Student: A tyrosine on one helix of the target, a histidine kinase from Bacteroidota, is ringed by side chains from both helices of a 66-residue minibinder.

The target's sequence is MSKLGPIIIVEDDPDDQEIIKEIFQNLQIKNQVLLFENGVPALEYLIATSEQMFLILCDVNMPGMNGLELRRQVDKNRELKLKSIPFVFLTTAASGKIVKEAYEMSVQGFFQKPSSFKEFESLIKSIYDYWQQCRHPNN

The binder starts as SMSPAEREAAALRAMNQRMLDLLQQNFEQVIAGFDDEEDREEIRRAHQKMVQGYYDLARELLAELQ

In silico complex, binder last:
């Protein structure tokens, strides 16, 4: 059940949304994928759902509630914090204060999006395979 | 030949090492973008915290395979 929980993707760029969808298809990932354009609808879903989430992949720079604020809200919410959902930043990453802050807030990872499709697919596979291995089969 | 538990433990260690390698490569890219030593030290500390978290989780999961 938890190995098949939904994957939350928070990404405002439609090209990156399509790339991630194609990667998941190529990797034959069976988890439900829930796409949100910023942190507001993502947070609303996370608070309202009774489902056990598998993973959150979140861009840092987005209009509205950005990835840093979403991370803060998840950490602030006692019930979401207790669920211990892996939260990984994926970003085009610029240097500067926002990159430093995002990196300092990362517990399960902060990764720059690779520019090649093949490297991006490999990164997603590594993240997915790791968290799949960490979950008990009957959980 | 290995037991099912030993195969799962080997797979877990290999996955953990692959993740740690990715974290290290990404850390090297991130820290190269900062010149200020205080900023670099904070990033280094955050990186160590992430790495330790992955080691702790791997240790926990390996113990459960016993």
């Amino acid at each position: 059940m938890s190995k098949l929980g939904p994957i939350i993707i928070v990404e405002d760029d439609p090209d990156d949304q399509e790339i991630i969808k194609e990667i998941f298809q190529n990797l034959q990932i069976k988890n439900q994928v829930l796409l949100f354009e910023n942190g507001v609808p993502a947070l609303e879903y996370l608070i309202a759902t009774s489902e056990q989430m598998f993973l959150i992949l979140c861009d840092v720079n987005m209009p509205g509630m950005n990835g840093l604020e979403l991370r803060r809200q998840v950490d602030k919410n006692r019930e979401l914090k207790l669920k211990s959902i892996p939260f990984v930043f994926l970003t085009t990453a610029a240097s500067g204060k926002i990159v430093k802050e995002a990196y300092e807030m990362s517990v399960q990872g902060f990764f720059q999006k690779p520019s090649s499709f093949k490297e991006f697919e490999s990164l997603i596979k590594s993240i997915y395979d790791y968290w799949q291995q960490c979950r008990h089969p009957n959980n | 030949s290995m037991s099912p538990a030993e195969r799962e433990a080997a797979a877990l260690r290999a996955m953990n090492q692959r993740m740690l390698d990715l974290l290290q490569q990404n850390f090297e890219q991130v820290i190269a973008g900062f010149d200020d030593e205080e900023d670099r030290e904070e990033i280094r500390r955050a990186h160590q915290k992430m790495v330790q978290g992955y080691y702790d989780l791997a240790r926990e999961l390996l113990a459960e395979l016993q």

That tyrosine is the target's Y103. What else does the binder cover?

Tutor: The target's strand around F111 and a helical patch around Y130. All structures here are computed, and each change in binding reflects how a predictive model rates that variant's interface, not a measurement.

Student: What about N26W, V30Y and I43F together? Binder N26, in helix 1, hydrogen-bonds to the target's F110 and Q112 backbone. V30 nearby and I43 in helix 2 both touch its Y103.

Tutor: This candidate ranks far lower than the start, and no reliable pose emerges. The aromatics may overcrowd the site, but none can be blamed individually.

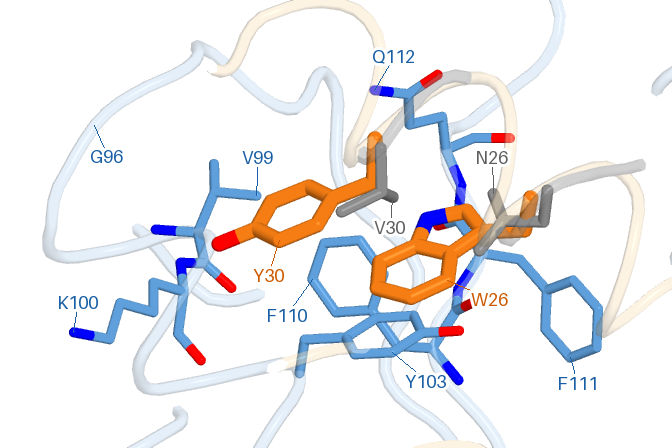
V30Y and N26W, overlaid on the earlier pose near target Y103, F110 and F111, with old side chains gray, new ones orange and target residues blue. Here and below, any dashes link polar atoms that lie close in one sampled model; the text goes by what most predictions agree on, which may be fewer bonds.

Student: And G33Y? That helix 1 glycine only grazes target S95.

Tutor: Predicted affinity is lower. The tyrosine reaches target A94, a contact that doesn't explain the drop.

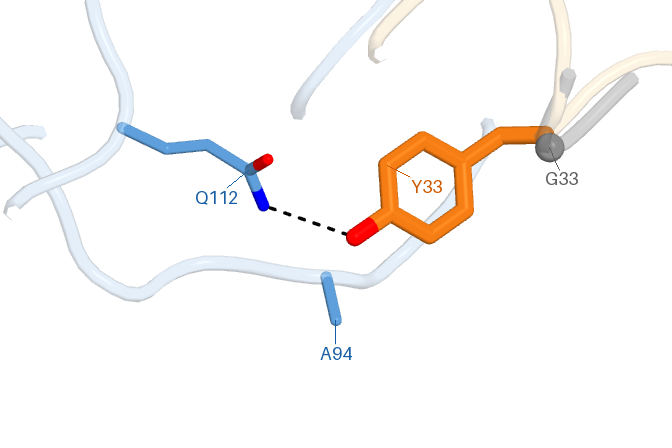
G33Y with target A94 and Q112.

Student: How about N26V, H47T and L61W? Besides N26's backbone bonds, this involves helix 2, where H47 hydrogen-bonds to target Y103 and L61 touches target C134.

Tutor: The candidate underperforms badly in silico. Its placement is too uncertain to read contacts or separate the mutations.

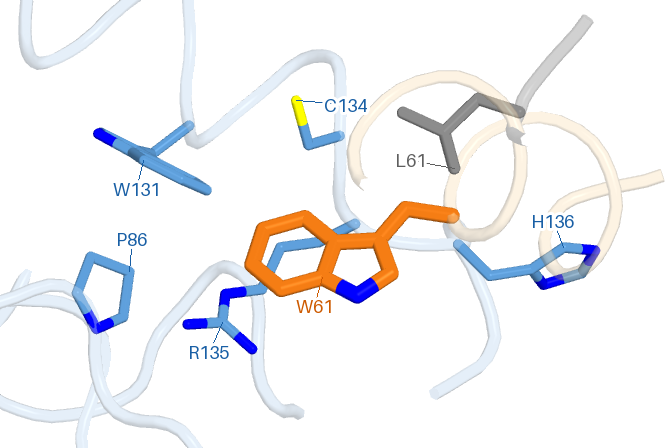
L61W, overlaid on the earlier pose near target W131, C134 and R135.

Student: Y54I? In helix 2, Y54 bonds to the target's Q108 backbone and lies against Q108, Y130 and W131.

Tutor: It ranks about level, so the start remains the incumbent. Isoleucine keeps only the Y130 contact, suggesting that the hydrogen bond is dispensable.

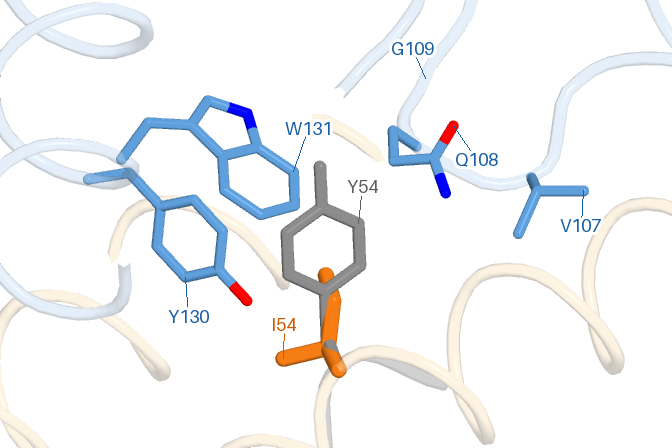
Y54I with target Q108, Y130 and W131.

Student: What of H47I alone, replacing the histidine that packs against and bonds to target Y103?

Tutor: It is expected to hurt greatly. Isoleucine still touches Y103 but cannot bond to it, and binder V30, A46 and M50 lose contacts with target F110, E104 and S106, respectively. A branched side chain may seat the helices less well than a flat ring.

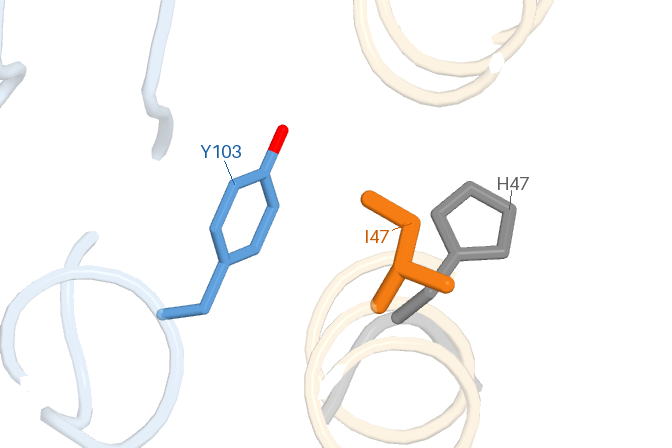
H47I with target Y103.

Student: Take M50N, Y54W and L61W, all in helix 2. M50 rests on target S106 and G109, Y54 on Q108, Y130 and W131, and L61 on C134.

Tutor: The set is computed to be strongly unfavorable. Asparagine bonds to the target's Y103 and S106 backbone, W54 keeps the packing without the Q108 bond, and W61 adds target R135. These contacts reveal no clear culprit.

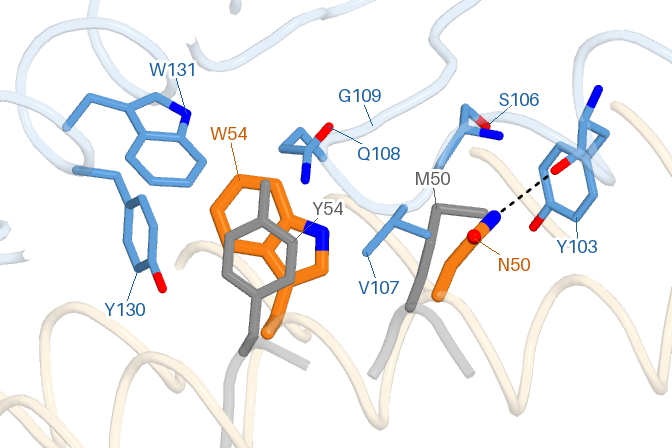
Y54W and M50N with target Y103, S106, Q108, Y130 and W131.

Student: M15L? That helix 1 methionine lies on target D129 and Y130.

Tutor: It ranks higher and becomes the incumbent. Leucine keeps both contacts and adds target Q133, while binder M19 gains target S126. A compact, less flexible hydrophobic side chain probably fits this helical surface better.

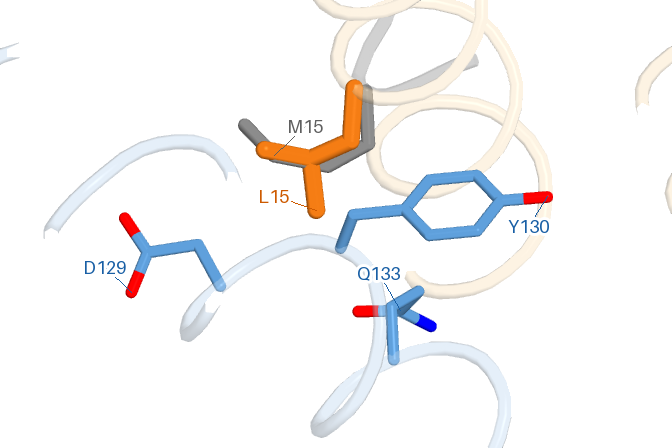
M15L with target D129, Y130 and Q133.

Student: And M50I? In the incumbent, M50 touches target Y103, S106, V107 and G109.

Tutor: Predicted affinity is essentially unchanged, so methionine stays. Isoleucine holds all but V107; elsewhere, binder V30 gains target Q112 and M19 loses target S126. The position seems tolerant of another hydrophobic shape.

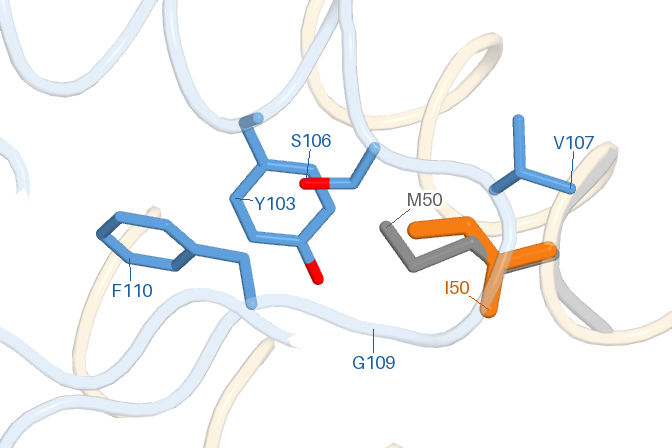
M50I with target Y103, S106, V107 and G109.

Student: What happens with L15F, L22Y and E64F? L15 covers target D129, Y130 and Q133, L22 further along helix 1 brushes F111, L123 and S126, and E64 in helix 2 has no lasting contact.

Tutor: They rank far below the incumbent. F15 keeps leucine's partners, Y22 meets target L123 and S126, and F64 stays clear, while binder F27 loses target Y103. Added bulk might shift helix 1, though no mutation is isolated.

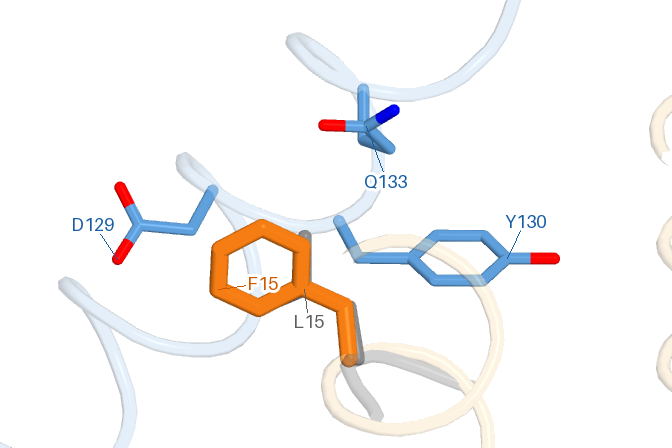
L15F with target D129, Y130 and Q133.

Student: Consider E8L, N26V and G33D in helix 1. E8 skims target Q133, N26 bonds to the strand's backbone, and G33 skims target S95.

Tutor: Predicted affinity is much lower. L8 still hardly touches Q133, D33 bonds to the target's G96 backbone, and binder R18 gains bonds to target S122 and S126. V26 packs against target Y103, F110 and F111 without hydrogen bonding, and binder N16, V30 and F34 lose contacts. Leaving the strand's backbone unpartnered is one plausible cost.

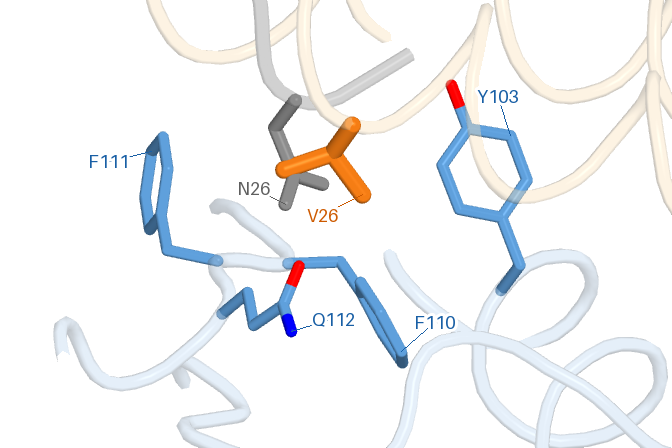
N26V with target Y103, F110, F111 and Q112.

Student: V30I? The valine sits against target Y103 and F110.

Tutor: It performs about the same in silico and isn't kept. Isoleucine touches the same residues, while binder F27 loses target Y103. The extra carbon apparently fits without adding anything.

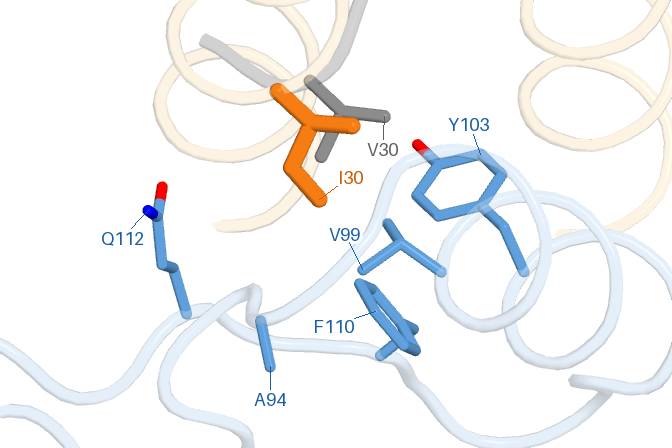
V30I with target Y103 and F110.

Student: What about L12Q, early in helix 1, where leucine leans on target Q133?

Tutor: That is computed to be very unfavorable. Glutamine contacts target C134 instead, and binder N16 and M19 lose target Y130 and S126, respectively. The leucine may steady this end of the helix through nonpolar packing.

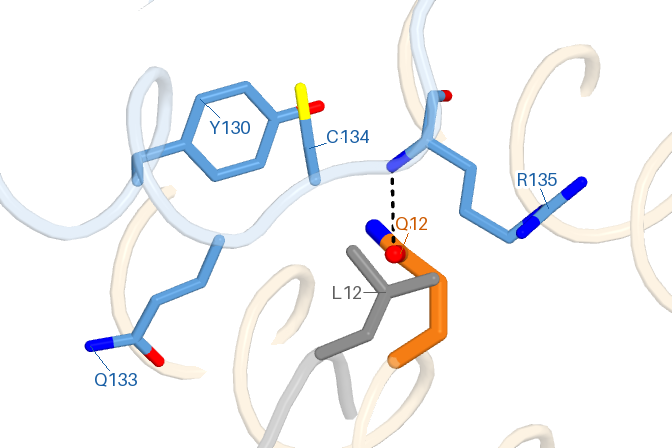
L12Q with target Y130, Q133 and C134.

Student: And N26S alone? The asparagine bonds to the target's F110 and Q112 backbone and touches F111.

Tutor: It outperforms the incumbent in silico and replaces it. Serine keeps the F110 bond and F111 contact but drops Q112, while binder R18 bonds to target S122 and S126. Those R18 bonds also appear in the candidate with E8L, N26V and G33D, so they aren't sufficient. More likely, a small polar group suits the strand's edge.

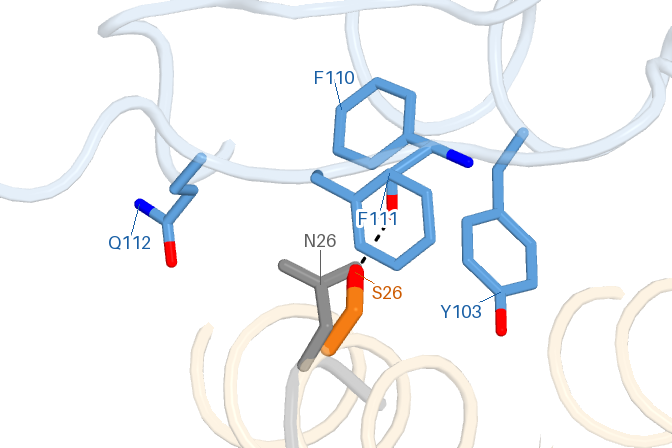
N26S with target F110, F111 and Q112.

Student: How do N16T, F34Y and M50R fare? Currently N16 in helix 1 touches target Y130, F34 in the loop touches S95, G96 and K100, and M50 touches Y103 and G109.

Tutor: Together they are expected to help, and all enter the incumbent. T16 only grazes Y130. Y34 keeps its packing and bonds to the target's G96 and K100 backbone, while R50 bonds to the backbone of Y103, M105 and V107 and rests on Q108. Arginine suits the free carbonyls at a helix end, so these bonds may contribute, but credit stays shared.

Binder M19 loses target F111 and S126, and H47 loses its bond to target Y103, so that bond alone may not explain the H47I result.

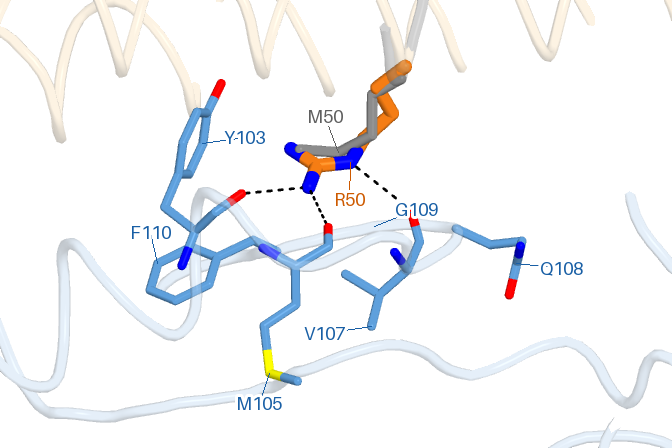
M50R with target Y103, M105, V107 and Q108.

Student: L23Y, V30A and D39A? In helix 1, L23 touches target F111 and V30 touches Y103 and F110. D39 in helix 2 forms a salt bridge with target K100.

Tutor: This candidate ranks much lower. Y23 spreads across target Y103, G109 and F111, A30 meets only V99, and A39 loses touch. Binder S26 also loses target F111, and Y34 loses K100. Both disturbed packing and the missing charge pair could matter.

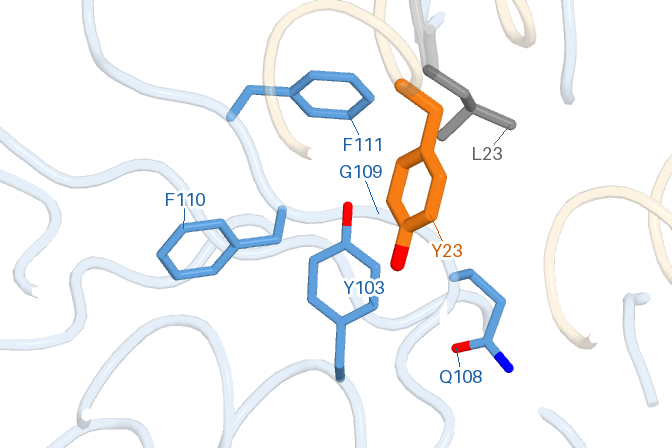
L23Y with target Y103, G109 and F111.

Student: And E42H? This helix 2 glutamate pairs with target K100 but sits near the like-charged E104.

Tutor: Predicted affinity holds about steady, and the incumbent stays. Histidine packs against and hydrogen-bonds to both. Relieving the repulsion may offset losing the salt bridge.

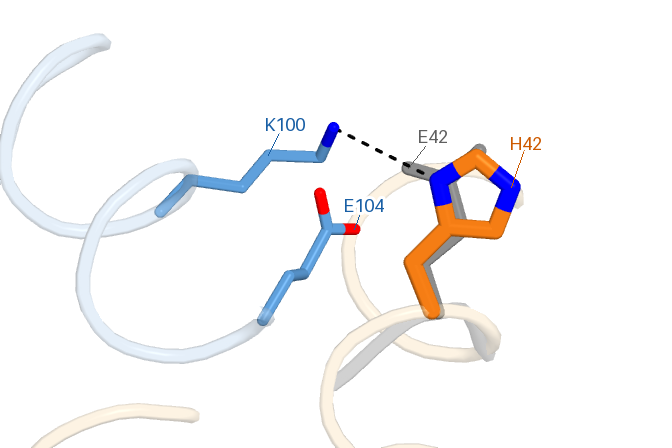
E42H with target K100 and E104.

Student: Which design comes out best overall?

Tutor: The one carrying M15L, N16T, N26S, F34Y and M50R. It ranks far higher than the start, with a confidently predicted interface.

Its sequence is SMSPAEREAAALRALTQRMLDLLQQSFEQVIAGYDDEEDREEIRRAHQKRVQGYYDLARELLAELQ

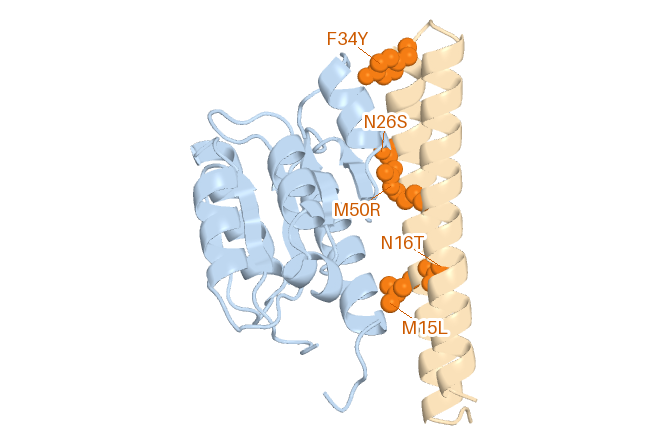
The final complex, with the target pale blue, the binder pale orange and side chains that differ from the start as orange spheres.

Student: So what does this target want from a binder?

Tutor: The predictions favor leucines at binder positions 12 and 15 against the target's D129, Y130 and Q133 patch, and a small hydrogen-bonding residue at 26 facing its F110 backbone. Around target Y103, they favor histidine at 47 and valine or isoleucine at 30. Tyrosine at 34 and arginine at 50, both bonding to target backbone, are favored as part of a set with T16.

The best design also keeps leucines 22 and 23 on target F111 and D39 opposite target K100, though none is tested alone. Positions 42, 50 and 54 tolerate some substitution.

The predictions argue against glutamine at 12, tyrosine at 33 and isoleucine at 47. Less certainly, they disfavor a nonpolar residue at 26 and several large aromatics added at once, since those appear only in combinations.